# Reading a minibinder interface through its side chains

The surface that this binder covers on its target, a polymerase nucleotidyl transferase domain-containing protein, is a stretch of strand flanked by helices. It offers aromatic rings, exposed backbone and several charged side chains. The binder, a helical protein of 80 residues, lays its first helix across this surface, while its second and fourth helices meet the target helices on either side.

Target sequence: MQFNVHGNLEGGVIDVREKSEIEDFLVNGFRTSTTRYRNFESFCSFWNELDKNKVTRVWIDGSFCSNKVNPNDIDCVVFIEPDPNNCEYFQLLRSKHGDLLDKYLDVYVCWDKNFFIQFSKEWYEIDYQETYWLGKFGFDRNHNPKGIIELDKEVVL

Starting binder sequence: HELTEKESKLYKLFLFAALYNLSRRSEKLLKFFPEFVKLVKESDLSFQELRDKFISKVEEFVAEEDKEFFEFYKNFFLSH

Predicted structure:
């Protein structure tokens, strides 16, 4: 991993397979940070406790994916299998993890388009929602590129 | 022009994700979320009726920080 000329993570949406890729560059690489370790440990706990029969992938994004020394939190988008029964899981997430979600993590949810036939109407409707998150987190306030980390459900942190 | 059953189910799912994402900074919306889940699952309301209830409730109680985000969802849902 490396930062671009604007001080943001380089590479667009980056598929990460190992905890150490994130930890070494975005946590241990910031020796004076007072927030990155706690935020990342909170994220790891949250991610590892998610029901991976429902949750399929996650984006790690926001100022954590920049050279900012003390990001206030970790912004993320959790992707979930589109099913009405998974709406009750959103309530469970709030009741179980509310302190983390309010202090250290800024968690958004998005339905996963990969459960629909690619290029179908349904696929495009969900892809439009995903594109909103890509636009929101894939750029900084000055419209400069900012990388996003993607983890598949099989990745243990 | 009419929503198919499949489309209606999908757009109702979008209302759930939207309400979750908009409720994070609003105690009133956090309390509304389980009521809305029950309403969608147990009522005969159409997507448009549920959408209008969603927009009305969120517009009143959404946190200032989430108003631009609410406008994204509102515009999306009103196009359907």
């Amino acid at each position: 991993m490396q930062f671009n000329v604007h001080g943001n993570l380089e590479g667009g949406v980056i598929d990460v397979r190992e905890k150490s890729e994130i930890e070494d560059f975005l946590v241990n690489g910031f020796r004076t940070s007072t927030t990155r370790y706690r935020n990342f440990e909170s994220f790891c706990s949250f991610w590892n406790e998610l029901d991976k029969n429902k949750v399929t992938r996650v984006w790690i994004d926001g100022s954590f994916c920049s050279n900012k020394v003390n990001p206030n939190d970790i912004d993320c988008v959790v992707f979930i299998e589109p099913d009405p029964n998974n709406c009750e899981y959103f309530q469970l997430l709030r009741s179980k993890h509310g302190d983390l979600l309010d202090k250290y993590l800024d968690v958004y949810v998005c339905w996963d388009k990969n459960f629909f036939i690619q290029f179908s109407k349904e696929w495009y409707e969900i892809d439009y929602q995903e594109t909103y998150w890509l636009g929101k987190f894939g750029f900084d306030r000055n419209h400069n590129p900012k990388g996003i980390i993607e983890l598949d459900k099989e990745v243990v942190l | 022009h009419e929503l198919t059953e499949k489309e209606s189910k999908l757009y109702k799912l979008f209302l759930f994700a939207a309400l979750y994402n908009l409720s994070r900074r609003s105690e009133k919306l956090l309390k509304f979320f389980p009521e809305f889940v029950k309403l969608v699952k147990e009522s005969d309301l159409s997507f448009q009726e549920l959408r209008d209830k969603f927009i009305s409730k969120v517009e009143e109680f959404v946190a200032e920080e989430d108003k631009e985000f609410f406008e994204f969802y509102k515009n999306f849902f009103l196009s359907h």

All structures and binding effects here are computed, not measured, and may be mistaken. Each mutant is made from and compared with the baseline, meaning the best design so far, which at first is the starting sequence. Replacements are always in the binder, and every residue numbered above 80 belongs to the target.

## The aromatic face opposite helix 4

Phe72Leu, in helix 4, is expected to reduce affinity. The phenylalanine lies against target Tyr128, Gln129 and Tyr132, whereas leucine reaches only Tyr132, and binder Phe69 also loses touch with target Tyr108. The broad ring probably spans a surface that the smaller side chain cannot, and Phe72 stays.

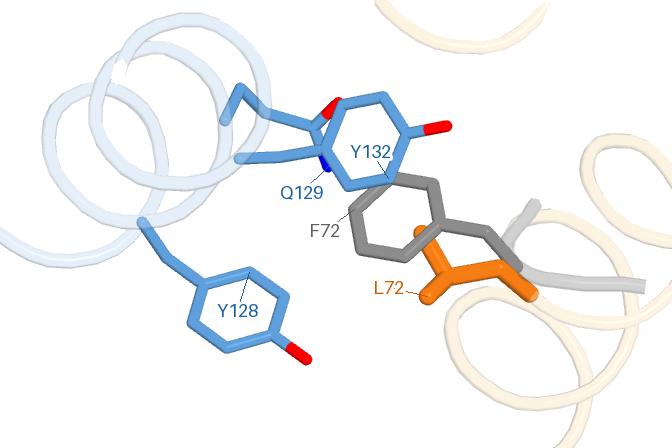
Phe72Leu beside target Tyr128, Gln129 and Tyr132, with the old side chain in gray, the new one in orange and target residues in blue. In every panel, a dashed line is a polar contact in that particular model; the text follows the consensus of the predictions, so the two can differ.

## Helix 1 and the target strand

Glu7Tyr + Leu13Pro is computed to be strongly unfavorable. In the baseline, Glu7 forms a salt bridge with target Lys121, while Leu13 nestles against Pro82, Asp83, Pro84 and Trp111, with a backbone hydrogen bond to the tryptophan. The mutant cannot be placed reliably on the target. Proline may distort helix 1 and tyrosine removes a charge, but their effects cannot be separated.

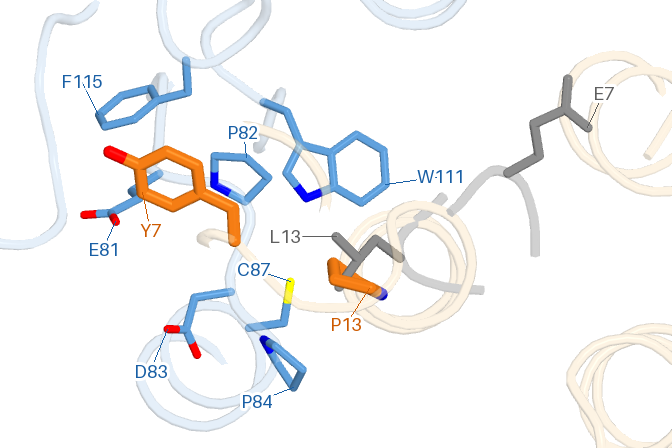
Glu7Tyr + Leu13Pro, with target residues including Pro82, Asp83, Pro84 and Trp111.

Ala17Asp is expected to reduce affinity. Both side chains rest against target Trp111, and the mutant even adds hydrogen bonds from binder Tyr20 and Ser23 to target Arg94. A likely cost is stripping water from a carboxylate to seat it beside an aromatic ring, where alanine's methyl group fits easily.

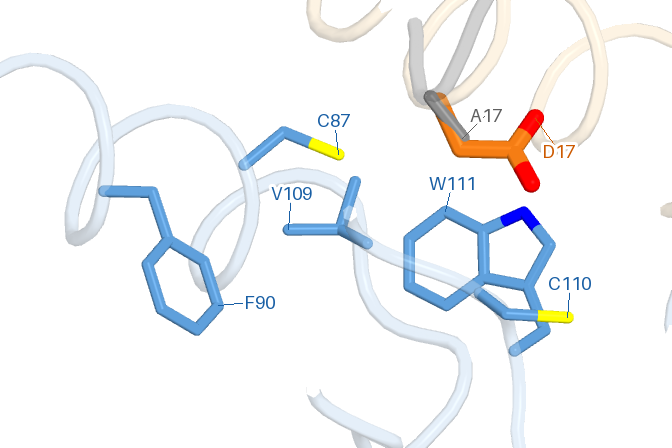
Ala17Asp among target Cys87, Phe90, Val109, Cys110 and Trp111.

At the end of helix 1, Arg24Met is computed to be unfavorable. Arginine pairs with target Asp106 and both touches and hydrogen-bonds to Tyr108. Methionine lies against Val107 and Tyr108 and has a backbone hydrogen bond with Arg94, but this apparently does not repay the loss of arginine's polar side-chain interactions.

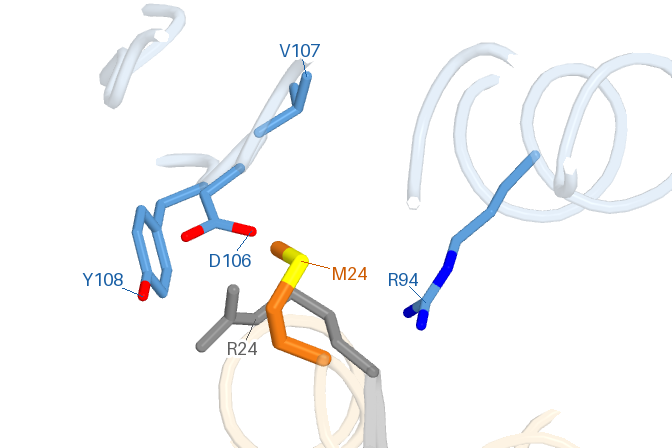
Arg24Met with target Arg94, Asp106, Val107 and Tyr108.

Phe14Tyr + Val37Phe is expected to reduce affinity sharply. At position 14, tyrosine keeps the contacts with target Trp111, Glu125 and Ile126 but loses Gln129, and nearby binder Leu10 parts from Ile126. In helix 2, Val37 only grazes the target, while phenylalanine meets Cys87, Glu88 and Gln91. Either the added hydroxyl or the added bulk could disturb the fit.

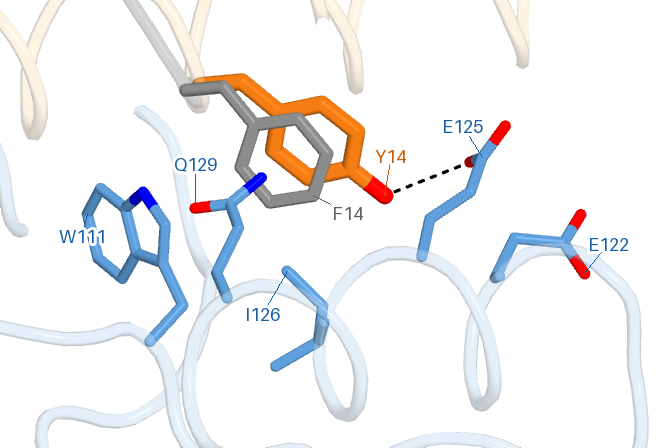
Phe14Tyr with target Trp111, Glu122, Glu125, Ile126 and Gln129.

The Asn21Glu mutant is computed to be highly unfavorable. Asparagine sits against target Tyr108 and hydrogen-bonds to the backbone of Val109; with glutamate, the binding arrangement becomes uncertain. An amide can both donate and accept hydrogen bonds, so a longer, charged group that only accepts them may be a poor partner for this strand.

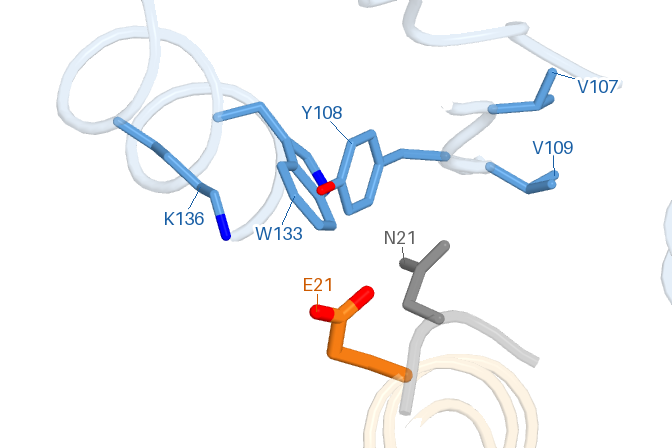
Asn21Glu near target Val107, Tyr108, Val109, Trp133 and Lys136.

Leu13Phe is expected to reduce affinity greatly. The ring retains target Asp83 and Pro84, and the backbone hydrogen bond to Trp111 survives, but leucine's packing against Pro82 and Trp111 is gone. Both residues are hydrophobic, which suggests that this site selects for shape as well.

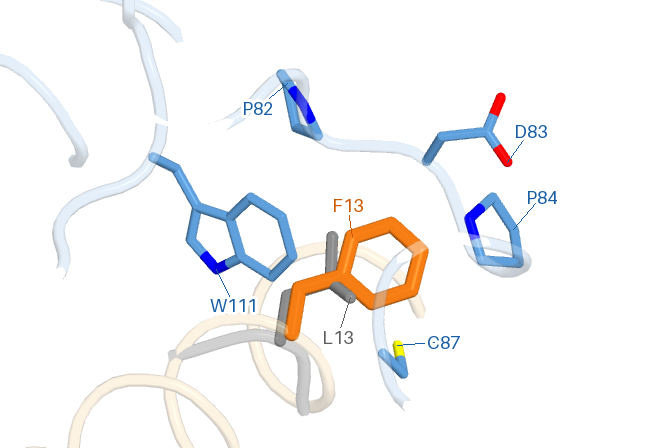
Leu13Phe against target Pro82, Asp83, Pro84, Cys87 and Trp111.

## Around target Asp106, Arg94 and Gln91

Arg25Asp, in the loop after helix 1, is computed to be very unfavorable. The baseline arginine makes a salt bridge with target Asp106, and the mutant yields no dependable model of the complex. Reversing the charge plausibly turns an attraction into a repulsion.

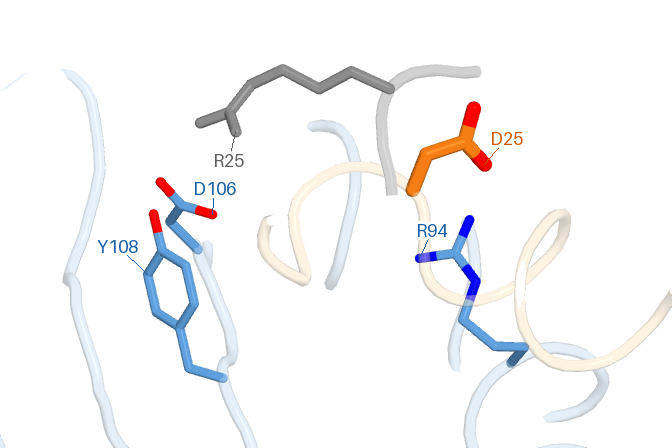
Arg25Asp laid onto the baseline's pose, with target Arg94, Asp106 and Tyr108.

Back in helix 1, Tyr20Gln is expected to reduce affinity. Tyrosine covers target Phe90, Arg94 and Val109, while glutamine lets go of Arg94. Binder Arg24 gains contacts with Arg94 and Val107, yet a flexible amide seems a weak substitute for a flat ring on this largely nonpolar patch.

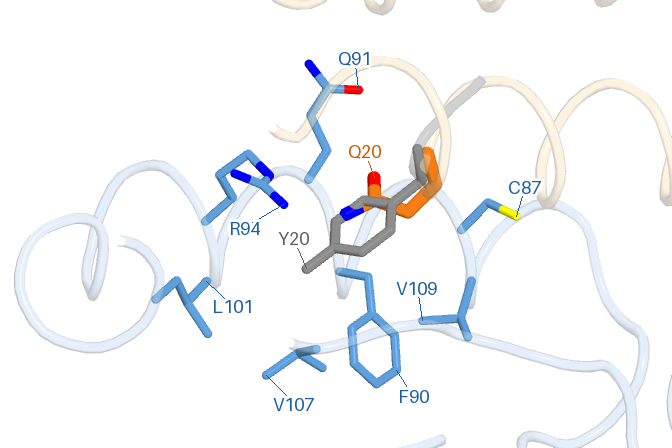
Tyr20Gln amid target residues including Phe90, Arg94 and Val109.

Pro34Tyr, in helix 2, is computed to be strongly unfavorable. Proline merely brushes target Gln91, so its contacts do not explain the result, and the mutant's position on the target is unresolved. Tyrosine may be too large here, or proline may help set the shape of the helix.

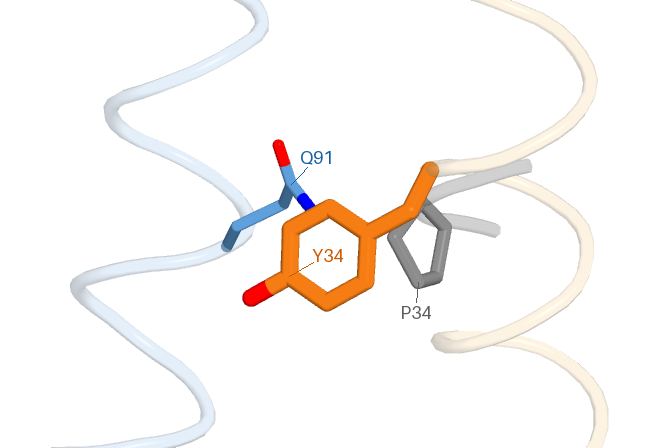
Pro34Tyr superimposed on the baseline's pose beside target Gln91.

## Along helix 4

Phe76Tyr + His80Tyr is expected to reduce affinity. Tyr76 preserves the contact with target Tyr128 and adds a hydrogen bond to Glu125, and the terminal Tyr80 bonds to Glu125 as histidine does. Binder Phe72, however, loses target Gln129. That loss may contribute, though the contacts offer no clear explanation.

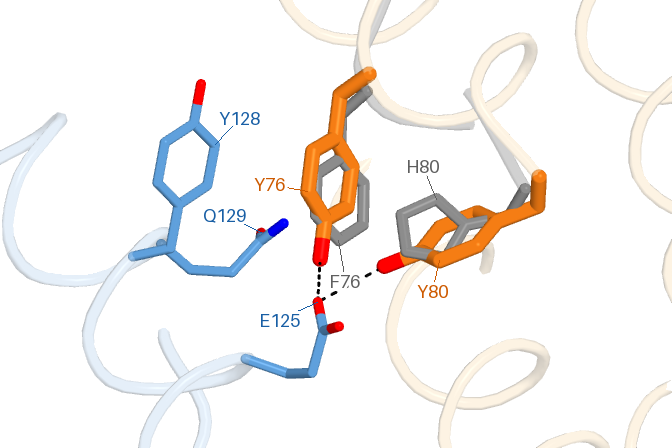
Phe76Tyr + His80Tyr with target Glu125, Tyr128 and Gln129.

The pair Phe69Trp + Phe72Gly is computed to be highly unfavorable. Phe69 normally touches target Tyr108, Tyr132 and Trp133, and Phe72 extends the coverage to Tyr128 and Gln129. No trustworthy placement emerges for the mutant. Glycine removes a ring and tends to loosen helices, while tryptophan adds bulk, and either could be responsible.

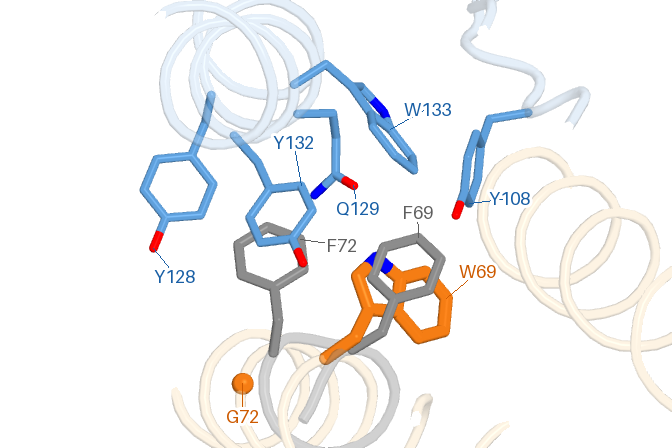
Phe69Trp + Phe72Gly overlaid on the baseline's pose, with target Tyr108, Tyr128, Gln129, Tyr132 and Trp133.

Phe76Met is expected to leave affinity about the same. Methionine keeps target Tyr128 and picks up Gln129, while binder Phe72 gives up Gln129 and Phe69 gives up Tyr108. The gains and losses appear to balance, and the baseline retains Phe76.

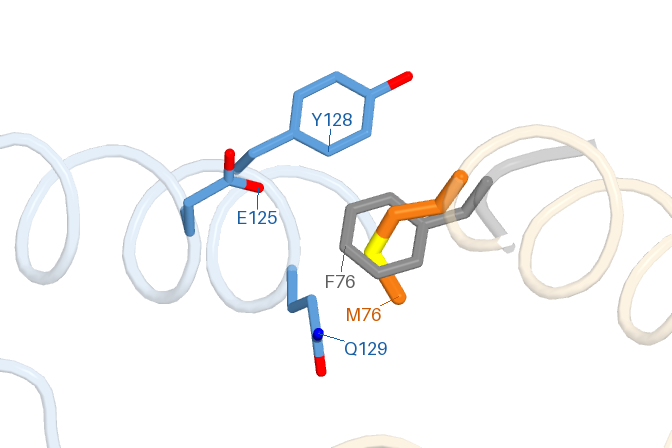
Phe76Met beside target Glu125, Tyr128 and Gln129.

## The patches around target Phe90 and Trp133

Tyr20Lys is computed to be very unfavorable. The replacement removes the ring that rests on target Phe90, Arg94 and Val109, and the complex can no longer be modelled with confidence. Lysine, like glutamine, lacks an aromatic surface, but it would also bring a positive charge near Arg94, which may explain its larger penalty.

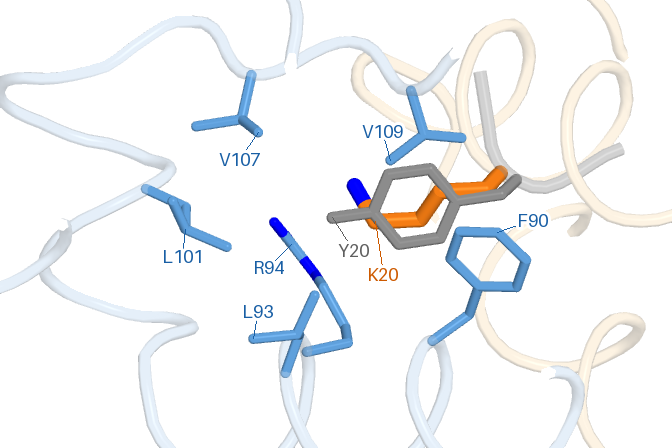
Tyr20Lys with target residues including Phe90, Leu93, Arg94 and Val109.

Phe69Leu, in helix 4, is expected to enhance affinity greatly. Phenylalanine contacts target Tyr108, Tyr132 and Trp133, and leucine keeps Tyr132 and Trp133, so no new contact accounts for the gain. A smaller, branched side chain may settle among these rings with less strain. This mutant becomes the baseline.

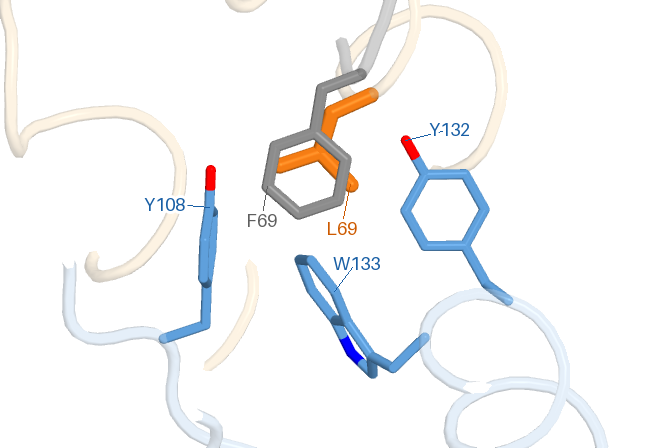
Phe69Leu among target Tyr108, Tyr132 and Trp133.

Phe16Val + Leu30Glu, added to Leu69, is computed to be favorable. In helix 1, Phe16 touches target Cys87 and Phe90, whereas valine touches Pro84 and Cys87. In helix 2, Leu30 simply leans on target Arg94, whereas glutamate forms a salt bridge with it and a backbone hydrogen bond with Gln91. Binder Tyr20 also gains Cys87 and Gln91, although Phe33 loses Phe90.

Charge pairing and more room for Tyr20 are both plausible reasons, but neither replacement is tested alone. Both are carried into the new baseline.

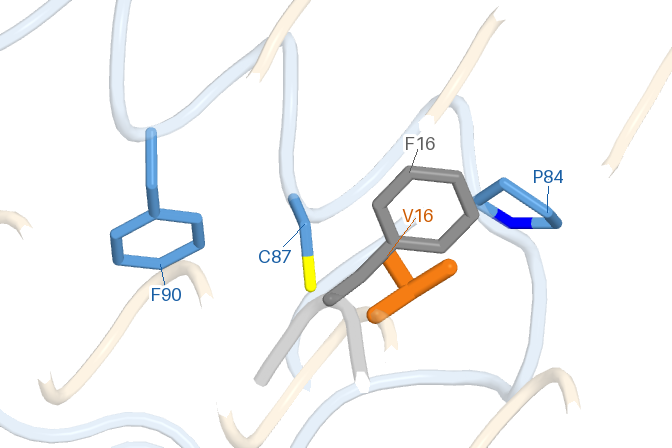
Phe16Val with target Pro84, Cys87 and Phe90.

## Polar side chains of helix 1

Asn21Ser is expected to reduce affinity substantially. Serine keeps asparagine's contact with target Tyr108 and its hydrogen bond to the Val109 backbone, so the local contacts do not explain the drop. Farther away, amid some gains, binder Lys6, Glu7 and Leu10 lose packing against target Glu122, Lys121 and Glu125, respectively. Perhaps the helix must shift for the shorter side chain to reach the strand. Asn21 stays.

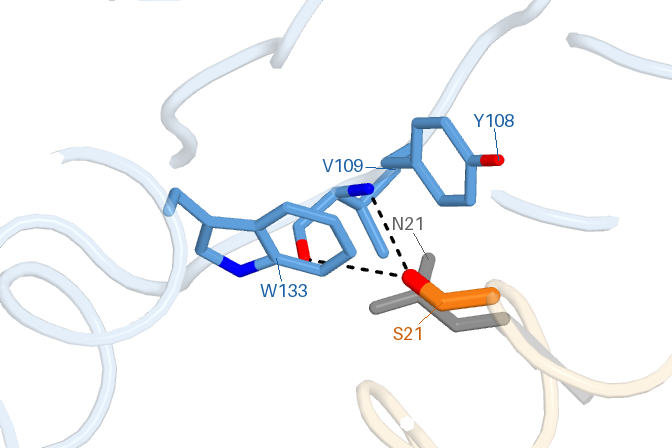
Asn21Ser beside target Tyr108, Val109 and Trp133.

Lys6Gly is computed to be strongly unfavorable. In this baseline, lysine lies along target Glu122 and forms a salt bridge with it, while glycine makes no lasting contact with the target. Losing the charge pair probably matters, and glycine may also fray the beginning of the helix. Lys6 is kept.

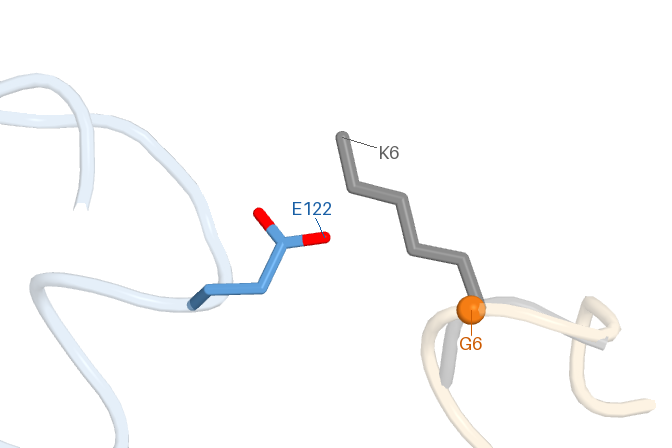
Lys6Gly opposite target Glu122.

## The interface as a whole

The best design of the series carries Phe16Val + Leu30Glu + Phe69Leu, a combination expected to enhance affinity greatly over the starting sequence. Its interface is predicted with confidence, and in this model Leu69 touches target Tyr108 as well as Tyr132 and Trp133.

Final binder sequence: HELTEKESKLYKLFLVAALYNLSRRSEKLEKFFPEFVKLVKESDLSFQELRDKFISKVEEFVAEEDKELFEFYKNFFLSH

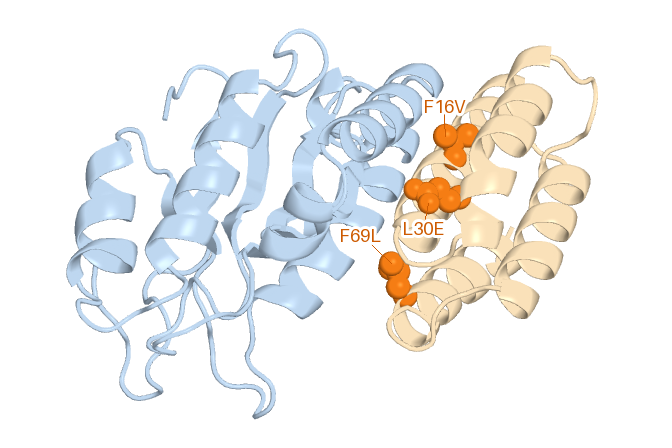
The whole final complex, with the target in pale blue, the binder in pale orange and the side chains of Val16, Glu30 and Leu69 as orange spheres.

The predictions favor a binder whose first helix fits the target closely: Leu13, Phe14 and a small, nonpolar Ala17 around target Trp111, an aromatic Tyr20 over Phe90 and Val109, and the neutral amide of Asn21 at the strand backbone. On helix 4 they favor leucine at position 69 but phenylalanine at 72, while position 76 accepts phenylalanine or methionine.

Around this core, the favored design matches the target's charges, with Lys6 facing Glu122, Glu7 facing Lys121, and Arg24 and Arg25 facing Asp106. Glu30, opposite target Arg94, is favored together with the smaller Val16.

The same predictions argue against acids at binder positions 17, 21 and 25, against giving up the ring at 20 or the positive charge at 6 or 24, and against aromatic bulk at 13 or 34. Every mutant that puts glycine or proline into a helix also fares poorly, though each changes other things too. Even a mild replacement that preserves its local contacts, such as serine at 21, can carry a large predicted cost.